Shaping a minibinder for a Streptomyces OsmC-like protein

The surface this binder covers on its target, an OsmC-like protein from Streptomyces, is made of several strands, their neighboring loops and one side of a helix. The binder has 63 residues and lays two helices across that surface.

Target sequence: MTYYLASTPVDFSNEPTKTELSDLNDALAPYDPRGSRGSLSWRQDAAGNITFNLVVETADDQEAKRKAQRILTAALSATGHRNATVRAENIQIIPWK

Starting binder sequence: NNEKELDESELAKYIKALLQILADLRRQLKEMMKKDDDNEDEIRRIARFIREIEDVIEEYMAQ

Predicted complex (target, then binder):
């Protein structure tokens, strides 16, 4: 089992507010396998594309992609962003620790 | 030894990805520190993440 950073892009139907992004990021914190680190943040590029950063503990990078997609999809649904789409093909997996 | 190009290529790929994430976060932090907003928790969160990314980049570069 290895920690992986999963840089996970999301397409929103409507541009979320900073408060919505913060609330979504907070919804991801309980899934961090490292406990109360709570340090991870979303980011936005110059084009406005939004990416969330998760840490997952899995056996390999392919499992890490699937787990990150599941977690973020659940968090999007729980915060009322059911029309948002995880760009699973663009998830970047980086060994972390 | 040149037979380890795959390892070096993988390290370069990870470092490049991390540098891009870092650039976005540094820009966001700079903008948040300019604002007269009540965003101290978010500033601390981003600063910690930046430091964590910097540490991982240092580890990869020290390989």
């Amino acid at each position: 089992m290895t920690y992986y950073l999963a840089s996970t892009p999301v397409d929103f139907s409507n541009e979320p507010t900073k408060t919505e992004l913060s609330d979504l990021n907070d919804a991801l914190a309980p899934y961090d396998p490292r406990g109360s680190r709570g340090s991870l943040s979303w980011r936005q590029d110059a084009a406005g594309n939004i990416t969330f950063n998760l840490v997952v503990e899995t056996a390999d990078d392919q499992e890490a992609k699937r787990k990150a997609q599941r977690i973020l999809t659940a968090a999007l649904s729980a915060t009322g962003h059911r029309n948002a789409t995880v760009r699973a093909e663009n998830i970047q997996i980086i060994p972390w620790k | 030894n040149n037979e380890k190009e795959l390892d070096e290529s993988e390290l370069a790929k990870y470092i490049k990805a991390l540098l891009q994430i870092l650039a976005d976060l540094r820009r966001q932090l700079k903008e948040m520190m300019k604002k007269d907003d009540d965003n101290e928790d978010e500033i601390r969160r981003i600063a910690r993440f930046i430091r964590e990314i910097e540490d991982v980049i240092e580890e990869y570069m020290a390989q």

All the structures and binding outcomes here come from computed models of the complex, and none is measured. Each variant is built on the best design so far, called the reference, and compared with it. Replacements are always in the binder.

1. Judge the I21E/R45Y/F49R/E59Q variant: does binding to the target drop? Prediction: yes, it drops sharply. In the reference, binder Ile21 rests on target Arg43, binder Arg45 forms a salt bridge with target Asp26, and binder Phe49 sits against target Leu5, Leu40, Ser41 and Asn53. Binder Glu59 only grazes the target. The variant cannot be placed reliably, so its contacts are unknown, but putting charges at two hydrophobic contact positions is a plausible cause.

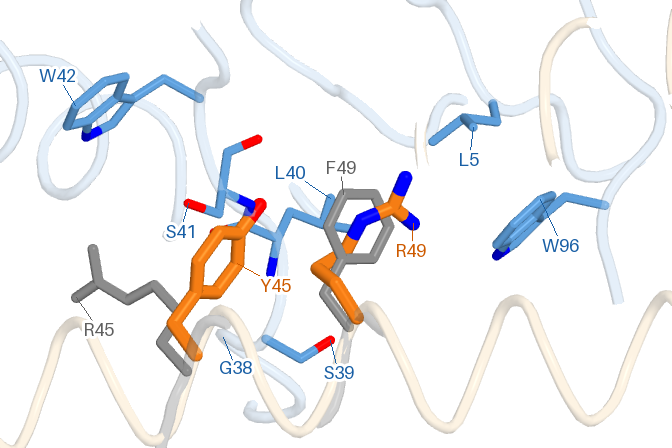
R45Y/F49R laid onto the reference pose near target Leu5, Leu40 and Ser41, with old side chains gray, new ones orange and target residues blue. Only one of the repeated predictions is pictured each time, with dashes for its possible hydrogen bonds; only those that persist from model to model count as bonds in the text.

2. What does Y14I/A17Y/I21Y/R48E do to affinity for the target? Prediction: it lowers it a great deal. On the binder's first helix, Tyr17 now meets target Gln92, and Tyr21 adds a hydrogen bond to target Ser7. However, binder Ile14 hardly reaches target Ile94 and Pro95, which the larger tyrosine covers, and binder Glu48 finds no lasting partner. The new contacts may be poor compensation for losing that aromatic cover.

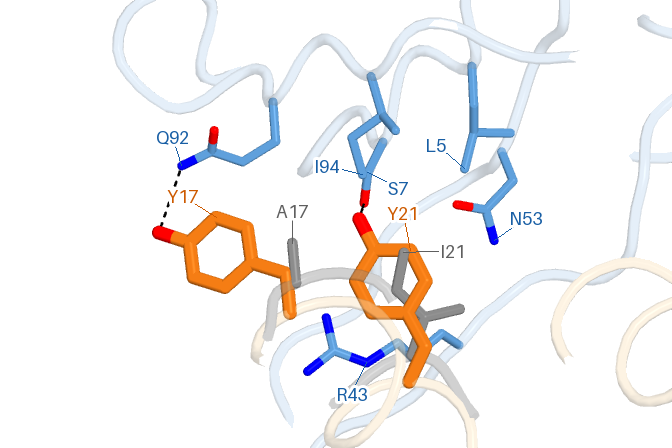
A17Y/I21Y with target Ser7, Arg43, Gln92 and Ile94.

3. True or false: with Y14V/L18M/E52D/I53Y, the binder no longer binds as well as the reference? Prediction: true, it binds far less well. Binder Val14 only brushes target Pro95, and binder Met18 keeps target Ile94 but loses Trp96. The binder's shorter Asp52 retains the salt bridge to target Arg34 without the hydrogen bond to Trp96. These losses seem to outweigh the contact that binder Tyr53 adds with target Leu5.

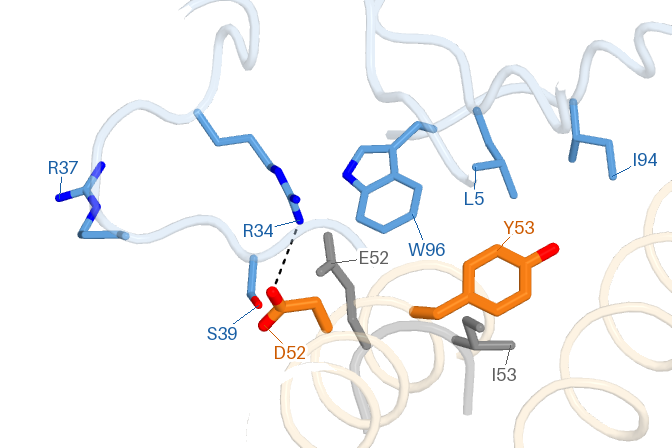
E52D/I53Y with target Leu5, Arg34 and Trp96.

4. After D24E/Y60F, does the binder attach to the target better than before? Prediction: no, about as before. Binder Glu24 preserves the salt bridge with target Arg43. Binder Phe60 lacks the hydroxyl that bonds to the backbone of target Pro95 and leans on target Ile94 instead. Both replacements are conservative, which may explain the tie, and neither is carried forward.

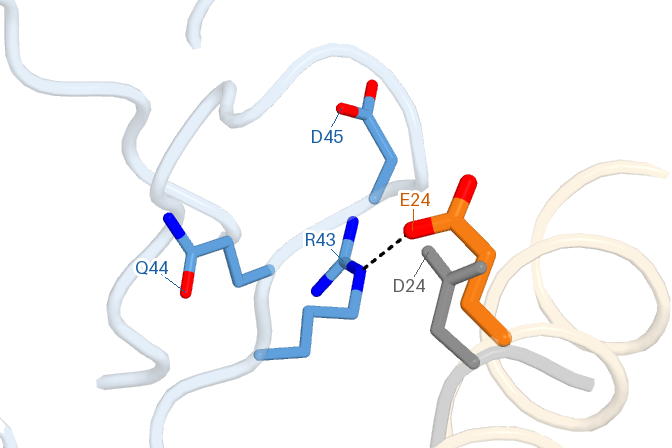
D24E with target Arg43, Gln44 and Asp45.

5. Does binding drop with Q28I/R45M/I46A/E59A? Prediction: no, it holds steady. Binder Ile28 stays against target Trp42 and Arg43 but cannot make glutamine's hydrogen bonds to the target backbone. Binder Met45 gives up the salt bridge to target Asp26 and touches Gly38, while the alanines replace marginal contacts. New interactions elsewhere, including binder Met32 against target Trp42, may offset the losses. The reference stays the same.

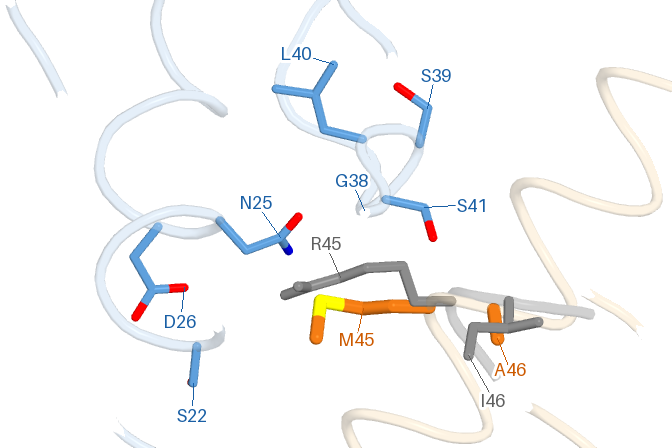
R45M/I46A with target Asp26, Gly38 and Ser41.

6. How does Q28I/R45Q affect affinity? Prediction: it lowers it steeply. Binder Ile28 again forfeits the hydrogen bonds to the backbone of target Trp42 and Gln44, and now touches only Arg43. Binder Gln45 exchanges the salt bridge with target Asp26 for a hydrogen bond to the Leu40 backbone. Losing both polar anchors may go uncompensated here, even though binder Glu59 gains a salt bridge with target Lys97.

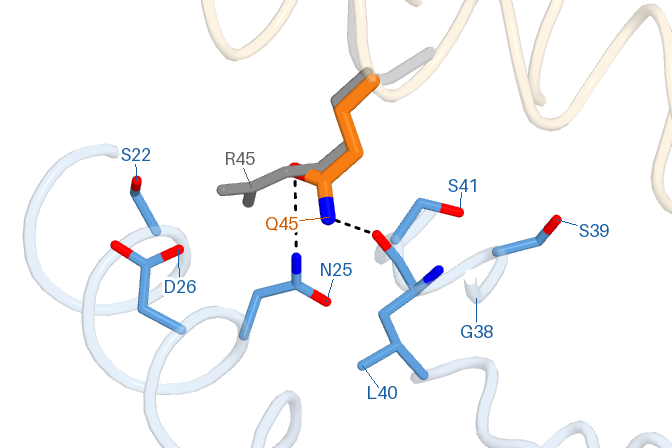
R45Q with target Asp26, Leu40 and Ser41.

7. True or false: L18W/E52W/V56F/E59W binds less well than the reference? Prediction: true, by a wide margin. Binder Trp18 adds contact with target Leu5, but binder Trp52 loses the salt bridge to target Arg34 and the hydrogen bond to Trp96. Binder Phe56 lies on target Lys97 instead of Trp96, and binder Trp59 makes no stable contact. Added bulk appears to be a poor substitute for matched polar partners.

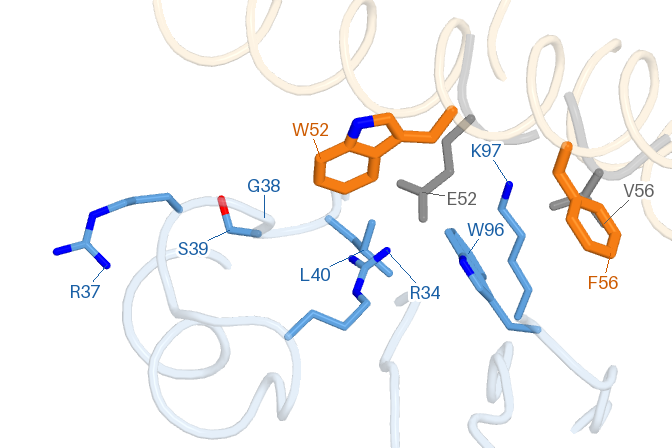
E52W/V56F with target Arg34, Trp96 and Lys97.

8. Does the binder attach better after F49R/Y60K? Prediction: no, it attaches much less well. The replacements remove the binder ring that sits against target Leu5 and Leu40, along with the hydroxyl that bonds to target Pro95. No dependable bound arrangement emerges. A charged arginine probably suits the partly hydrophobic site of binder Phe49 badly, though its effect cannot be separated from the lysine's.

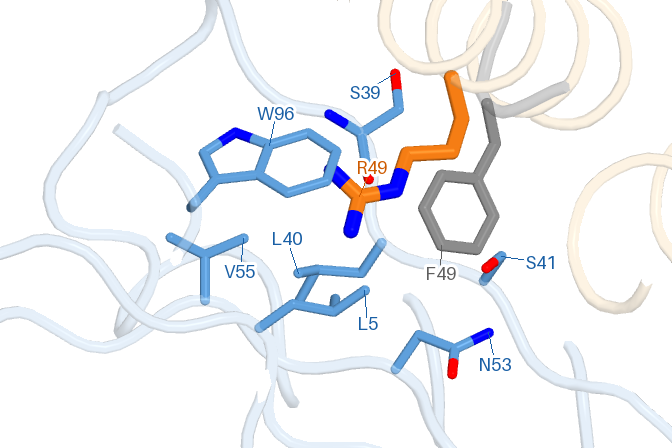
F49R with target Leu5, Leu40, Ser41 and Asn53.

9. Consider L18R/E42D/F49Q/V56T: does binding fall? Prediction: yes, it falls a long way. In the reference, binder Leu18, Phe49 and Val56 together cover target Leu5, Leu40, Ile94 and Trp96, while binder Glu42 skims target Ser22. The variant's position is too uncertain to read contacts from. Making three hydrophobic side chains polar or charged likely removes much of the benefit of burying this surface.

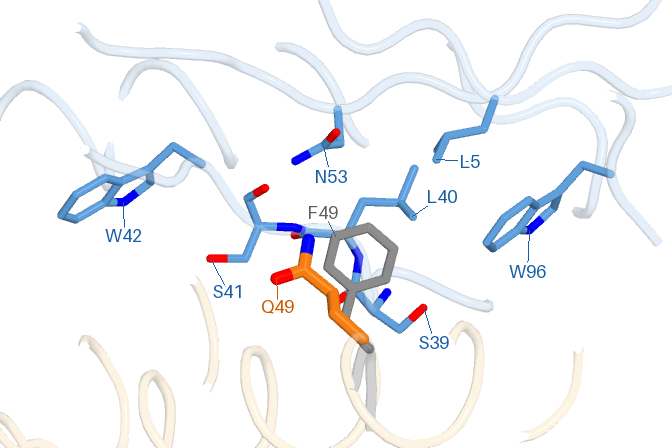
F49Q laid onto the reference pose, with target Leu5, Leu40 and Asn53.

10. What happens to affinity with L18E/D24T? Prediction: it is much lower. Binder Glu18 still lies against target Ile94 and Trp96, but now brings a carboxylate to a greasy patch. Binder Thr24 stays beside target Arg43 and Asp45, with no charge to form a salt bridge. Both positions keep their neighbors, so mismatched chemistry is the likely explanation.

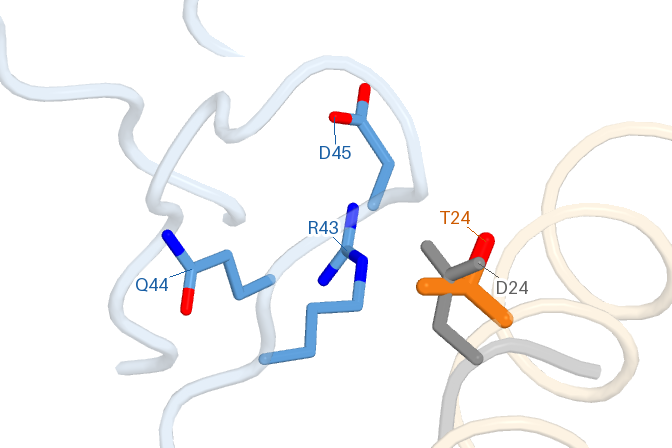
D24T with target Arg43, Gln44 and Asp45.

11. True or false: I21R/R45V/E52Y/E59Y weakens binding? Prediction: true, and severely. The binder loses the side chains that pair with target Asp26 and Arg34, and gains a positive charge at the position facing target Arg43. Lost attraction and added repulsion could both contribute, but the model offers no trustworthy placement to check this against.

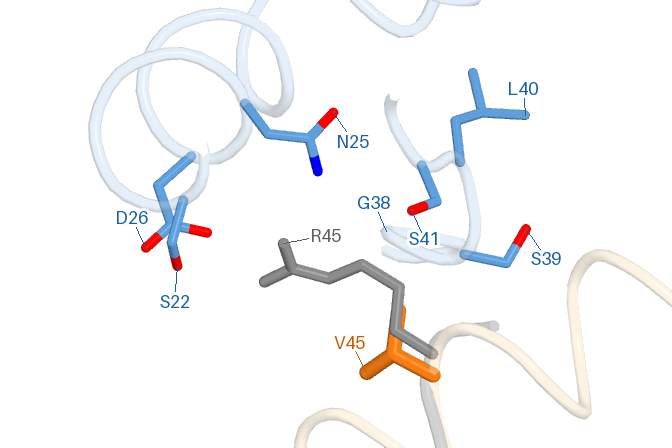
R45V laid onto the reference pose, with target Asp26, Leu40 and Ser41.

12. With R27H/E42L, does the binder hold the target better? Prediction: no, it holds it less well. The shorter binder His27 loses arginine's hydrogen bond to the backbone of target Gln44. Binder Leu42 picks up target Trp42, but nearby binder Arg45 slips off target Leu40. The new hydrophobic contact apparently does not repay those losses.

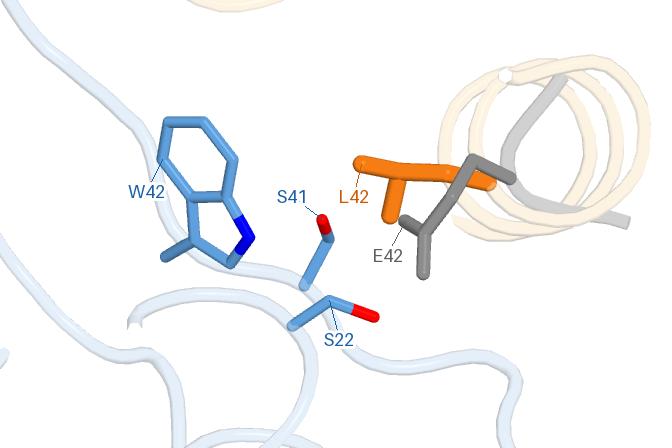
E42L with target Ser22, Ser41 and Trp42.

13. Judge D24E/L25P/E42D/V56I: does binding decline? Prediction: yes, drastically. Binder Leu25 normally rests on target Arg43 from within the first helix, and the variant has no convincing docked position. Proline lacks the backbone hydrogen a helix needs, making it the leading suspect. The other three replacements are chemically mild, although none is tested alone.

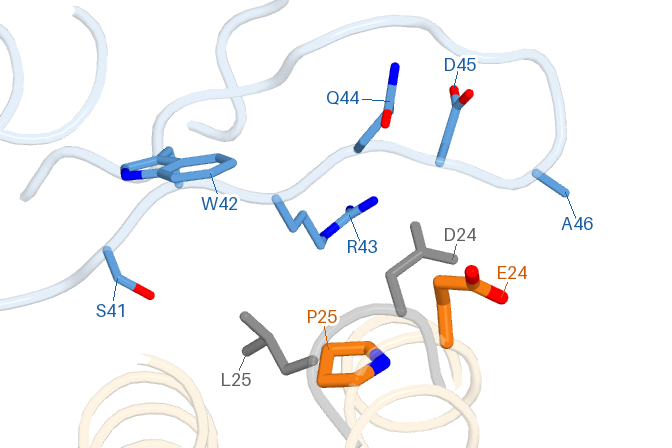
D24E/L25P with target Trp42, Arg43 and Asp45.

14. What does D41R/R45Q/R48H/I53V do to affinity? Prediction: it raises it. Where binder Asp41 has no lasting contact, Arg41 forms a hydrogen bond with target Ser22 and a salt bridge with Asp26, taking over the pairing that binder Gln45 gives up. Binder His48 settles against target Ser39, and binder Val53 keeps contact with target Trp96. Elsewhere, binder Ile46 and Glu59 engage target Ser41 and Lys97, respectively. Moving the positive charge one helical turn may help, but the four replacements share the credit, and all enter the new reference.

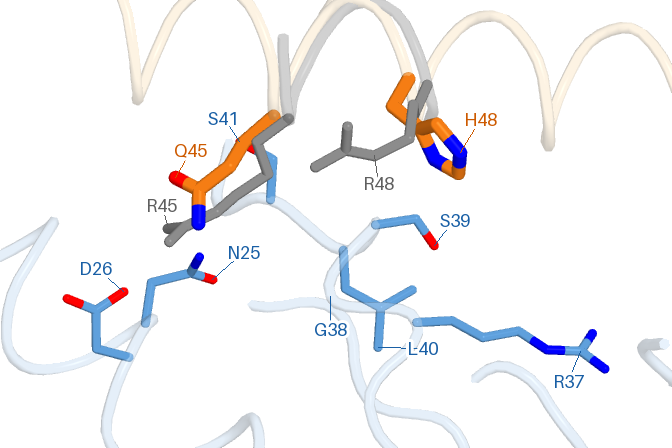
R45Q/R48H with target Asp26, Gly38 and Ser39.

15. True or false: L18F/H48L falls short of the new reference? Prediction: true, it binds less well. Binder Phe18 reaches target Leu5 as well as Ile94 and Trp96, but binder Phe49 loses its own contact with that leucine, suggesting that the rings compete for space. Binder Leu48 scarcely meets target Ser39, and the salt bridge from binder Glu59 to target Lys97 disappears.

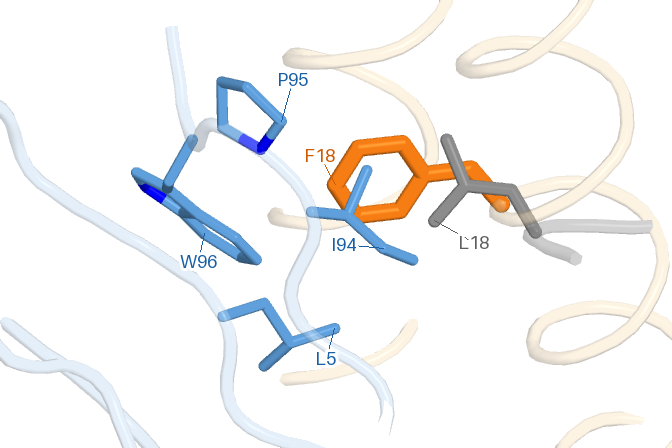
L18F with target Leu5, Ile94 and Trp96.

16. Is attachment better after R41V/I46L/F49L/E52R? Prediction: no, it is far weaker. Binder Val41 loses the links to target Ser22 and Asp26, while binder Leu46 and Leu49 only graze surfaces that their predecessors press against. Binder Arg52 gains a hydrogen bond to the backbone of target Lys97, but puts a positive charge near target Arg34, probably turning attraction into repulsion.

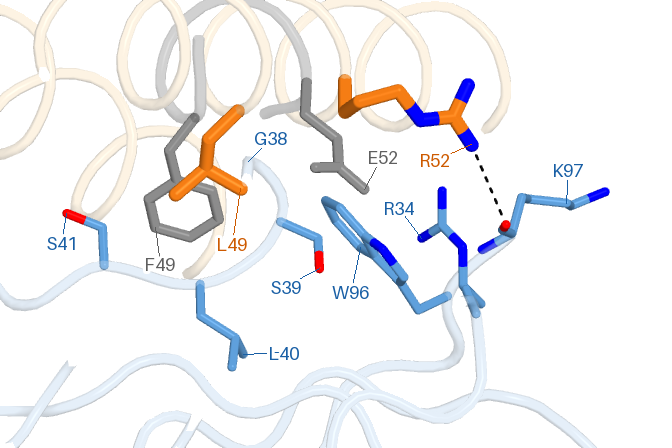
F49L/E52R with target Arg34, Leu40, Trp96 and Lys97.

17. Take N2F/L18I: does binding drop? Prediction: no, it climbs. In a loop at the start of the binder, Asn2 has no regular partner, whereas Phe2 lies against target Pro95 and Trp96. Binder Ile18 keeps leucine's contacts with target Ile94 and Trp96. Wider coverage of this hydrophobic patch is a reasonable explanation, though neither replacement is isolated. Both are carried forward.

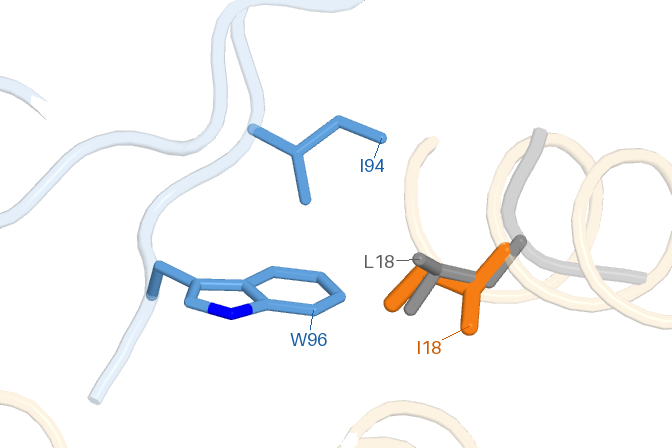
L18I with target Ile94 and Trp96.

The best design overall carries N2F/L18I/D41R/R45Q/R48H/I53V. It is predicted to bind better than the starting design, and its interface is modelled with confidence.

Final binder sequence: NFEKELDESELAKYIKAILQILADLRRQLKEMMKKDDDNEREIRQIAHFIREVEDVIEEYMAQ

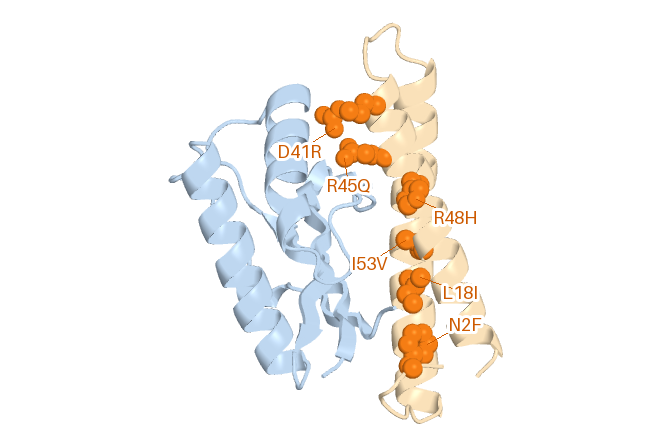
The whole final complex, with the target pale blue, the binder pale orange and side chains that differ from the start as orange spheres.

So what does this target want? Every variant combines replacements, so the preferences at single positions are inferences. The predictions favor hydrophobic cover over target Ile94, Pro95 and Trp96, supplied by aromatic rings at binder positions 2 and 14 and modest aliphatic side chains at 18, 53 and 56. They also favor keeping binder Phe49 against target Leu5 and Leu40, and binder Ile21 and Leu25 along target Arg43.

Around that core, the predictions favor complementary charges: an acid at binder position 24 for target Arg43, glutamate at binder position 52 for target Arg34 and a hydrogen bond to Trp96, and an arginine within reach of target Asp26, at binder position 41 in the best design. Binder Arg27 and Gln28 add hydrogen bonds to the target backbone, although one variant loses the glutamine and still holds level.

The models disfavor designs that put charges at binder positions 18, 21 or 49, shrink its Tyr14, replace its Glu52 or place proline within its first helix. Large rings at binder position 18 also appear only in variants predicted to be weaker, so the favored choice there is leucine or isoleucine.